The target is the ATP-binding component of an ABC-superfamily taurine transporter.

Target sequence: MSDEPLIEYREVGRRFSSRAGVVTACEQVNLTVRAGEFLAVVGPSGCGKSTLLNMAAGLLAPTSGQVFYRGAPVPIPNTDVGYLTQRDTLLPWRTVEDNVAMALELRGQSRAQRHKVAHAWLARIGLAGFEKSYPAQLSGGMRRRACLARTLAYEPETILMDEPFGALDAQLRLVMHDELLKLWTGTRKTMVFVTHDLAEALTLADRVAVFSARPGRIKAIETVDLPRPRDVFRIRFDPQFGALHDRLWSYLEASVRGDVMVN

Starting nanobody (VHH) binder, numbered sequentially along the chain: QVQLVESGGGLVQAGGSLRLSCAASGYTSSIFVMGWYRQAPGKERELVAGIIPSSGDTYYADSVKGRFTISRDNAKNTVYLQMNSLKPEDTAVYYCAAQLHPLHDVLYWGQGTQVTVSS

Folding the sequences together gives this model.
């Protein structure tokens, strides 16, 4: 793994205007992500976690500081990243296979090649037999998996995920964690994963960055030294998992208690 | 900053026409998909029409097929929605939306423009 960061947030802050006035989402954020690293970001709602992903994708400029990708300012948009959110952008007038295959056209693959890759990915994520279906014919969980297949089939250098599994039931979420780790192990893509679920962060990531309440700042960065490969179905029973979880929670609890008590 | 600005809304009698415009700015690459959504009071926001600028491929909801036409002016980075034969059920706030890249699962939204169709 290279020592040079692939993504660097340097003294980053962001402010937004609203009817209630100016809101500072985050401030003085210093964070790096190395190539091939799986970084999770956790913290309270509204603390600027999604704002950081938007900046790395070139969809939002910082109000202060700078964001770099491969040592250069982030382009607008950053076409080297895939960006998955809880909502889907599947084109409702295209079949699921056409949605998954569409980004591969950017790589110049023939229609036959694109559909072959799309079919393989759809089978892998449990959507075999739905290739000719339209998004309206899928459940929310199925649409989420189709979006994931679309991004993974393209194989971007970096994948940004903003609570991508929040709408899934617990069993399906574990299956999707397992599929994500299998893919990541085989490709060592760079991953940045925003979640509120500490167990999810510890299951997936190499490091966990903990954000404070708004305005968001980095409170801690913990190394997840649990061995790989990780068994997503059994990892929570590892005593070290429990210890890491308790430590992450202590950072969040202290911030929440401090903010509430001070008022 | 990516910005979408809608215009062209207003009050019109049933059977009339309006043309909505959406100007997009603040980006350095072509837009992957643009569309018009609408939201009537008490209802969810729904996709009305969409266009893929690179291919010219278009989509229309069944409720507006044959009455609405989406088009674009790539030189001005502007998308239009020509709305003909308007009905009272077309009354809604109309929003422009854009997706900049096929792998960015994010839509940018305009602030919306009100369309009111009186009987």
């Amino acid at each position: 793994m290279s020592d040079e960061p692939l993504i660097e947030y340097r003294e980053v802050g962001r402010r937004f205007s609203s009817r209630a006035g100016v809101v500072t989402a985050c401030e003085q954020v210093n964070l790096t992500v190395r190539a091939g690293e799986f970084l999770a970001v956790v913290g309270p709602s509204g603390c600027g976690k999604s704002t950081l992903l938007n900046m790395a994708a070139g969809l939002l400029a910082p109000t202060s500081g700078q964001v770099f990708y491969r040592g250069a300012p982030v382009p607008i948009p950053n076409t080297d990243v895939g960006y998955l959110t809880q909502r889907d952008t599947l084109l409702p007038w295209r079949t699921v296979e056409d949605n998954v295959a569409m980004a591969l056209e950017l790589r110049g693959q023939s229609r036959a090649q694109r559909h072959k890759v799309a079919h393989a990915w759809l089978a892998r994520i449990g959507l075999a037999g739905f290739e000719k279906s339209y998004p309206a014919q899928l459940s929310g969980g199925m649409r989420r998996r189709a979006c994931l297949a679309r991004t993974l089939a393209y194989e971007p250098e970096t994948i940004l995920m903003d609570e991508p599994f929040g709408a899934l039931d617990a069993q399906l979420r574990l299956v999707m964690h397992d599929e994500l780790l299998k893919l990541w192990t085989g490709t060592r893509k760079t991953m940045v994963f925003v979640t509120h679920d500490l167990a999810e962060a510890l299951t997936l990531a190499d490091r966990v960055a903990v954000f404070s309440a708004r305005p968001g700042r980095i409170k801690a960065i913990e190394t997840v030294d649990l061995p790989r490969p990780r068994d997503v179905f059994r990892i929570r029973f590892d005593p070290q998992f429990g210890a890491l979880h308790d430590r992450l929670w202590s950072y969040l609890e202290a911030s929440v208690r401090g903010d509430v008590m001070v008022n | 900053q990516v910005q979408l600005v809608e215009s062209g809304g207003g009050l019109v009698q049933a059977g009339g026409s309006l043309r909505l415009s959406c100007a997009a700015s603040g980006y350095t690459s072509s837009i992957f998909v643009m569309g018009w959504y609408r939201q009537a009071p008490g209802k969810e926001r729904e996709l009305v029409a969409g266009i893929i600028p690179s291919s010219g491929d278009t989509y229309y909801a069944d409720s507006v097929k044959g009455r609405f036409t989406i088009s674009r002016d790539n030189a001005k980075n502007t998308v239009y929605l020509q709305m003909n034969s308007l009905k009272p059920e077309d009354t809604a706030v109309y929003y422009c939306a854009a997706q900049l890249h096929p792998l960015h699962d994010v839509l940018y939204w305009g602030q919306g423009t009100q369309v009111t169709v009186s009987s």

All structures and changes in binding described here are computational predictions, and none has been checked by experiment.

## Trial 1: S29T/D57V

With S29T/D57V, computed binding goes down relative to the starting design, which remains the parent. Binder Asp57 in CDR2 forms a salt bridge with target Arg94, whereas the uncharged valine only grazes target Trp93. In CDR1, Ser29 and its threonine replacement both make marginal contact around target Pro77. Binder Gln99 also loses its hydrogen bond to target Thr89. The lost salt bridge is a plausible cause, but neither substitution is tested alone.

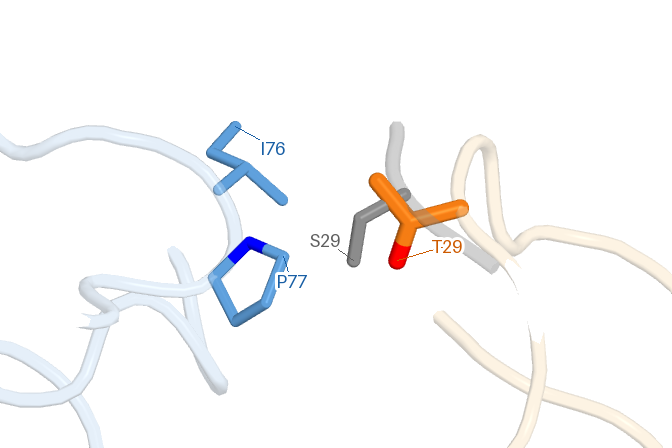
S29T beside target Ile76 and Pro77, with the old side chain in gray, the new one in orange and target residues in blue. Here and below, any dashes link polar atoms that lie close in one sampled model; the text counts only contacts that most of the models share.

## Trial 2: H104W

H104W comes out behind the parent in the prediction and is dropped. His104, in the binder's CDR3, sits among target Ala57, Leu59, Val81 and Tyr83 and hydrogen-bonds to the backbone of target Asn78 and Val81. Tryptophan keeps the Val81 bond and reaches target Pro77 and Gly82, but gives up Ala57 and Asn78. A backbone hydrogen bond between binder Thr28 and target Ile76 also disappears, suggesting that the larger ring fits only at the expense of nearby contacts.

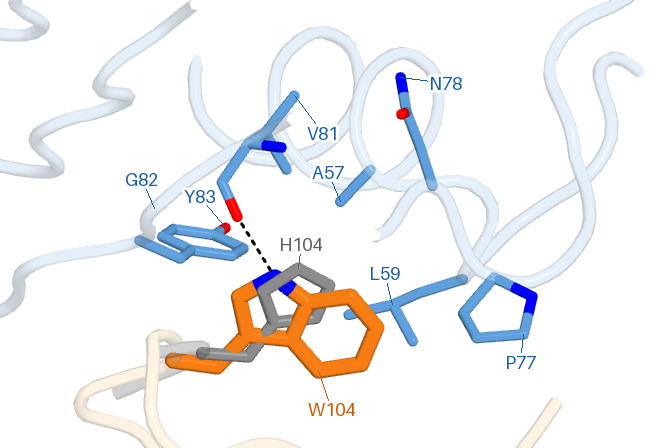
H104W among target Ala57, Leu59, Pro77, Asn78, Val81 and Tyr83.

## Trial 3: P102R

P102R leaves computed binding essentially unchanged, and the parent stands. Arginine at this CDR3 position retains proline's contacts with target Ala103 and Leu106, adding a salt bridge to target Glu105 and a hydrogen bond to the backbone of target Met102. These gains may be offset by the loss of hydrogen bonds from binder Thr28 to target Ile76 and from binder Gln99 to target Thr89.

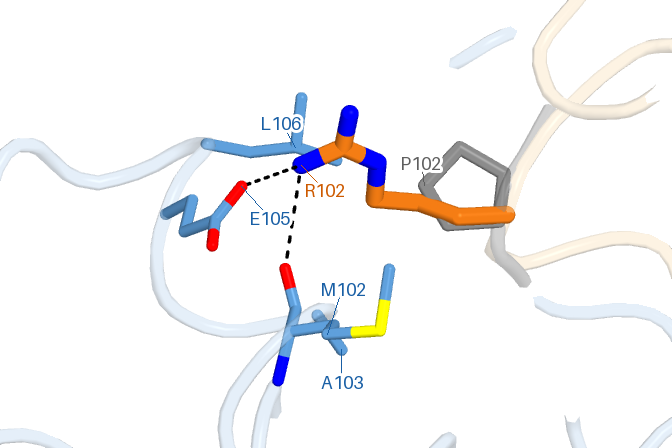
P102R with target Met102, Ala103, Glu105 and Leu106.

## Trial 4: P102R/Y108F

The calculation favors P102R/Y108F, which becomes the parent. Binder Arg102 makes the same contacts as in trial 3. At the end of CDR3, Phe108 rests against target Leu59 as tyrosine does, but lacks the hydroxyl that bonds to that residue's backbone. Because P102R alone is neutral, the comparison points to Y108F, acting either independently or with the arginine. The hydroxyl appears dispensable, although the contacts do not explain why removing it should help.

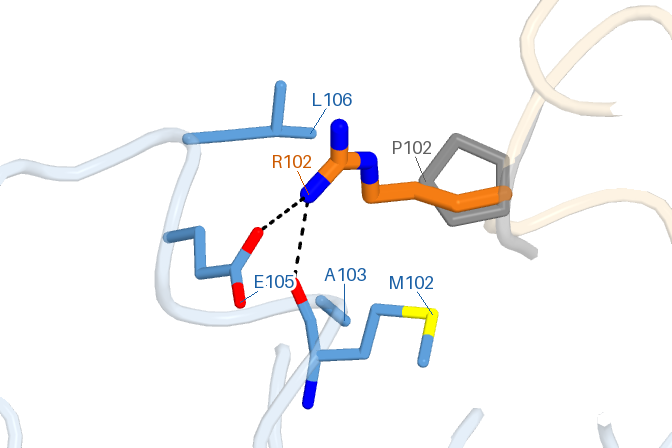
The P102R substitution of this pair, near target Met102, Ala103, Glu105 and Leu106.

## Trial 5: V106G

The predicted effect of V106G is strongly negative, and it is not kept. Binder Val106 in CDR3 lies against target Leu59 and Tyr83, while glycine makes only a glancing contact with target Thr85. Removing the side chain probably uncovers this hydrophobic patch, and glycine's flexibility may also make the loop harder to hold in its bound shape.

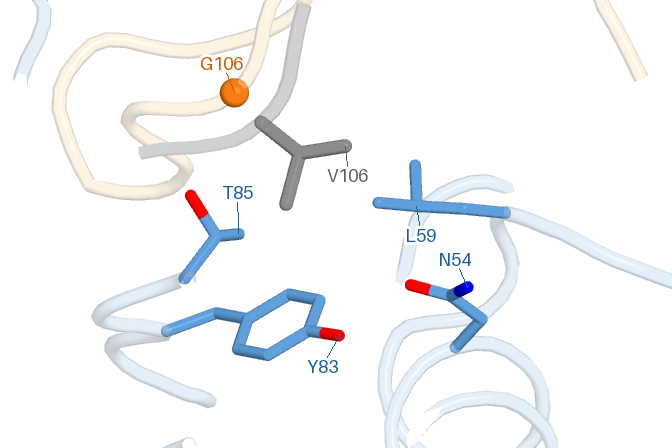
V106G near target Asn54, Leu59, Tyr83 and Thr85.

## Trial 6: H104F

H104F is expected to hurt binding, so the parent is retained. Phenylalanine keeps histidine's contacts with target Ala57, Val81 and Tyr83 and adds Leu59 and Pro77, but its ring cannot hydrogen-bond to the target backbone at Asn78 or Val81. Binder Phe32 also loses contact with target Met102. Together with H104W, this suggests that, in this pose, extra aromatic surface does not compensate for histidine's smaller size and polar contacts.

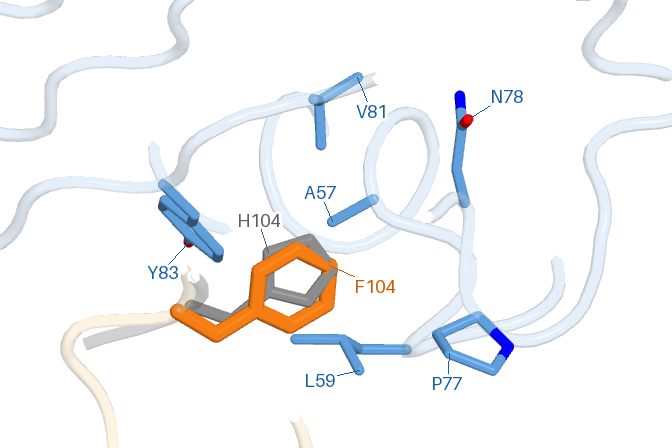
H104F surrounded by target Ala57, Leu59, Pro77, Asn78, Val81 and Tyr83.

## Trial 7: L103H/D105S

Computed binding goes down sharply with L103H/D105S, and the pair is discarded. In the parent, both CDR3 residues form backbone hydrogen bonds with target Tyr83. Binder Asp105 also hydrogen-bonds to target Thr85 and Thr89 and forms a salt bridge with target Arg150.

In the variant, binder His103 preserves leucine's contact with target Tyr154 and bonds to the backbone of target Val81, while Ser105 bonds to target Asp88 and Thr89. These new bonds apparently cannot replace the Tyr83 pairing and the salt bridge, though the share of each substitution is unknown.

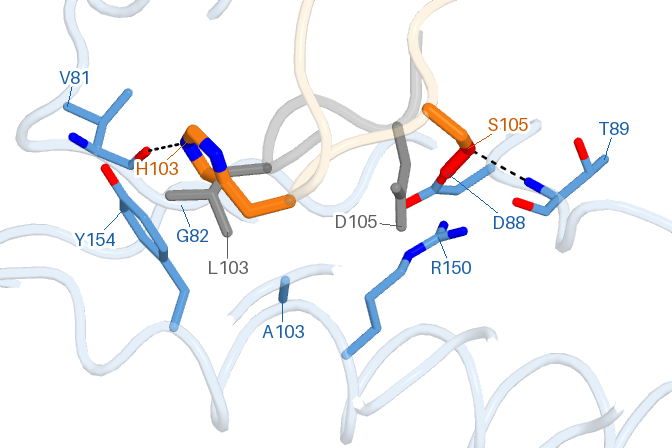
L103H/D105S with target Val81, Asp88, Thr89, Arg150 and Tyr154.

## Trial 8: D105E

D105E comes out level with the parent in the prediction and is not adopted. The pose shifts, and the longer glutamate only brushes target Tyr83, Thr85, Thr89, Cys147 and Arg150, without aspartate's hydrogen bonds or salt bridge. Meanwhile, binder Phe32 gains contact with target Leu91, and binder Val33 and Leu47 with target Trp93. This added hydrophobic contact, perhaps helped by the conserved negative charge, may balance the losses.

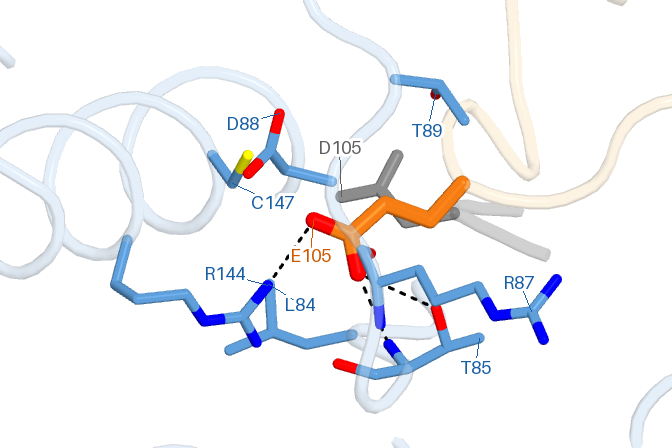
D105E near target Thr85, Asp88, Thr89, Arg144 and Cys147.

## Trial 9: Y27L

Y27L has no appreciable predicted effect, and tyrosine stays. In CDR1, binder Tyr27 makes only slight contact with target Pro77, and leucine is similarly peripheral beside target Ile76. Although framework Leu47 gains contact with target Trp93, position 27 seems to contribute little in this pose.

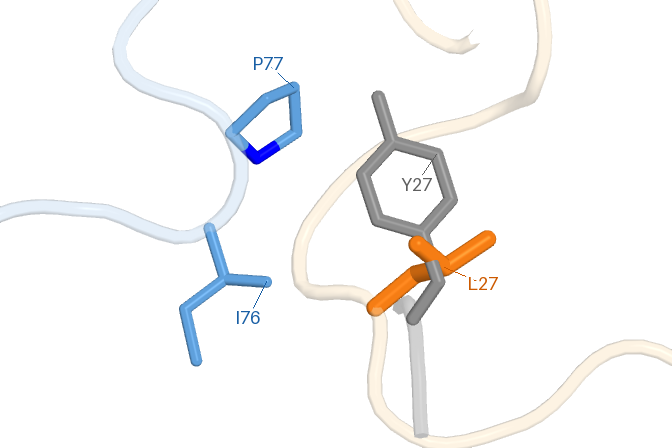
Y27L alongside target Ile76 and Pro77.

## Trial 10: Y59F

The calculation is indifferent to Y59F, so the parent is unchanged. Either ring at this CDR2 position lies against target Trp93. The interaction therefore seems to rely on the ring the two residues share, with little role for the hydroxyl.

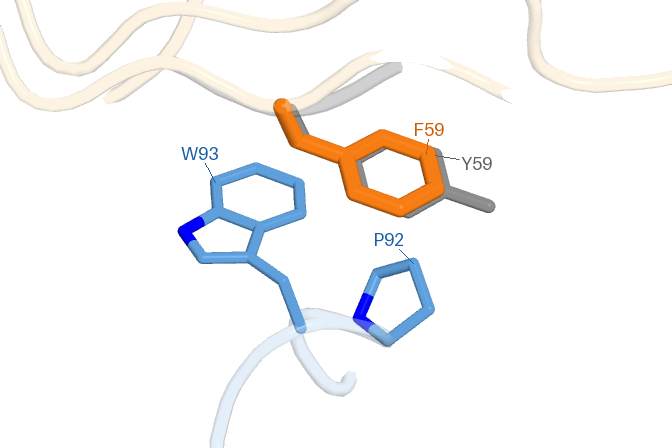
Y59F next to target Pro92 and Trp93.

## Trial 11: H104P

H104P comes out ahead in the prediction and joins P102R/Y108F in the parent. The pose shifts, taking binder residue 104 away from target Ala57, Asn78, Val81 and Tyr83. Proline instead sits against target Met102, Arg150 and Tyr154, with its backbone hydrogen-bonded to target Thr89. Binder Gln1 gains a backbone hydrogen bond with target Ile76 and binder Phe32 meets target Leu91, while the salt bridge from binder Asp57 to target Arg94 is lost.

Unlike tryptophan and phenylalanine, which remain in histidine's site, proline may help by constraining CDR3 in a shape that suits a different part of the surface.

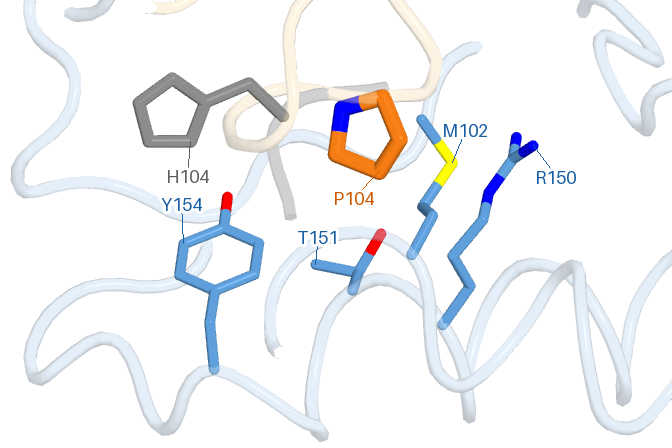
H104P, with the old binder laid onto the new pose, near target Met102, Arg150, Thr151 and Tyr154.

## Trial 12: D105L

D105L is heavily disfavored by the calculation and is dropped. In the shifted parent, binder Asp105 still forms a salt bridge with target Arg150 and hydrogen-bonds to target Thr89 and the Thr85 backbone. The leucine variant cannot be placed reliably on the target, so its contacts are unknown. A nonpolar side chain could supply none of these polar interactions, which is a likely reason for the decline.

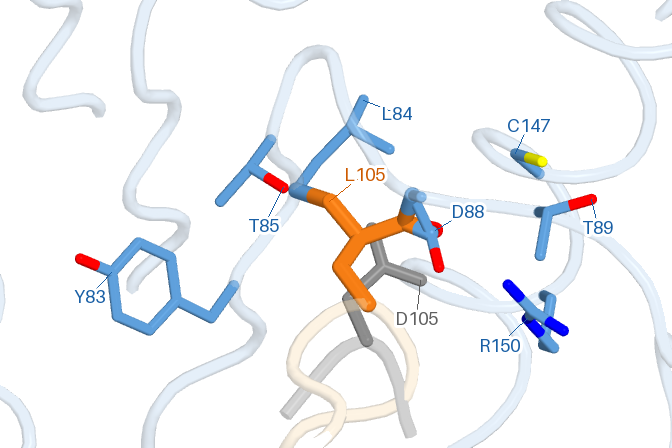
D105L with target Leu84, Thr85, Thr89 and Arg150.

## Trial 13: P104Q/D105I

P104Q/D105I falls far behind in the prediction, leaving the parent in place. No dependable model of the complex emerges. The pair removes both the proline ring that lies against target Met102 and Tyr154 and the carboxylate that pairs with target Arg150. The result is consistent with D105L in arguing against a hydrophobic residue at binder position 105, but the effect of glutamine cannot be separated.

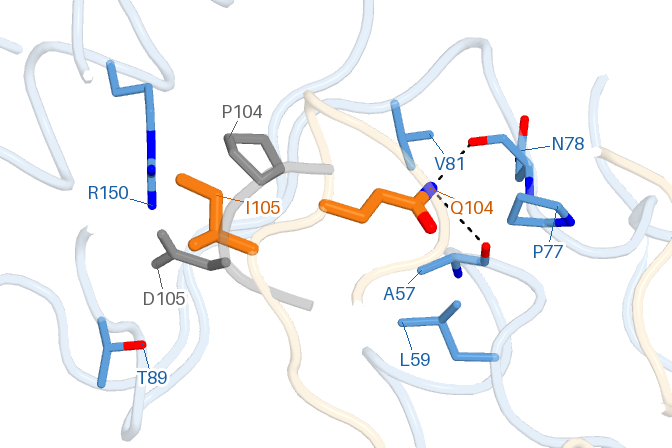
P104Q/D105I with target Ala57, Leu59, Val81, Thr89 and Arg150.

## Trial 14: V33I

V33I is expected to hurt binding substantially, and valine is retained. Both residues at this CDR1 position touch target Leu91 and Trp93, and the one contact lost is between binder Leu47 and target Pro92. The extra carbon might crowd a closely fitted patch, but the contacts do not account for so large an effect.

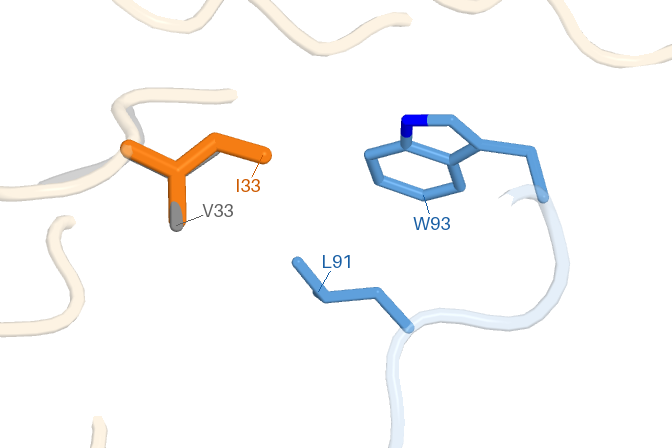
V33I against target Leu91 and Trp93.

## Trial 15: H101S

With H101S, computed binding goes up, and the substitution is carried forward. Serine in CDR3 contacts target Ala103 and Leu106, just as histidine does in the parent. The differences lie elsewhere: binder Tyr27 gains contact with target Ile76, and binder Asp57 recovers its salt bridge with target Arg94. The smaller side chain may let the nanobody settle so that CDR1 and CDR2 engage more fully.

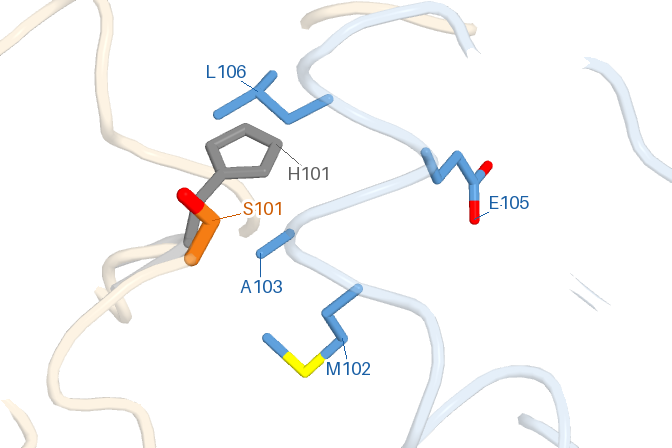
H101S near target Met102, Ala103, Glu105 and Leu106.

## Final design and target preferences

The best design carries H101S/P102R/H104P/Y108F. It comes out far ahead of the starting nanobody in the prediction, and its interface is modelled with confidence.

Final sequence: QVQLVESGGGLVQAGGSLRLSCAASGYTSSIFVMGWYRQAPGKERELVAGIIPSSGDTYYADSVKGRFTISRDNAKNTVYLQMNSLKPEDTAVYYCAAQLSRLPDVLFWGQGTQVTVSS

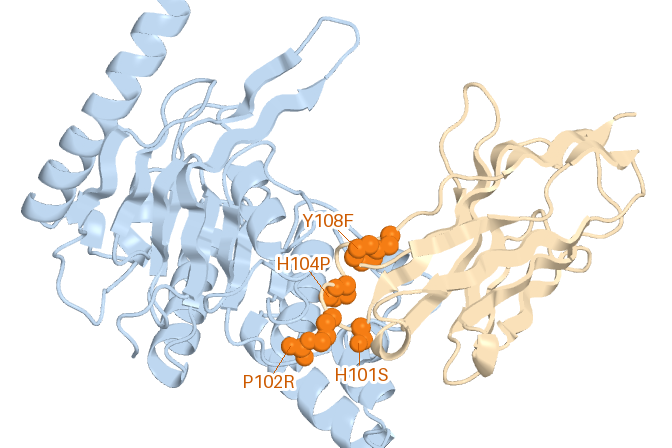
The whole final complex, with the target in pale blue, the binder in pale orange and the side chains of H101S/P102R/H104P/Y108F as orange spheres.

The predictions favor an interface built around CDR3, with a polar anchor flanked by hydrophobic contacts. Binder Asp105 provides the anchor at target Arg150 and Thr85, and glutamate is tolerated in the one earlier parent where it is tested. Binder Val106 and Phe108 cover target Leu59, Pro104 fits against target Met102 and Tyr154, and the small Ser101 is preferred to histidine beside target Ala103 and Leu106. Binder Arg102 has no demonstrated benefit of its own, and in the final pose it lies near the like charge of target Arg107.

Outside CDR3, the models place binder Phe32, Val33, Leu47 and Tyr59 over the hydrophobic target loop from Leu91 to Trp93, with binder Asp57 pairing with target Arg94. Position 59 accepts tyrosine or phenylalanine, whereas position 33 strongly prefers valine to isoleucine.

The calculations argue against a nonpolar residue at binder position 105, glycine at 106, larger aromatic rings at 104 and added bulk at 33. On the weaker evidence of paired substitutions, they also favor keeping the binder's Asp57 and Leu103.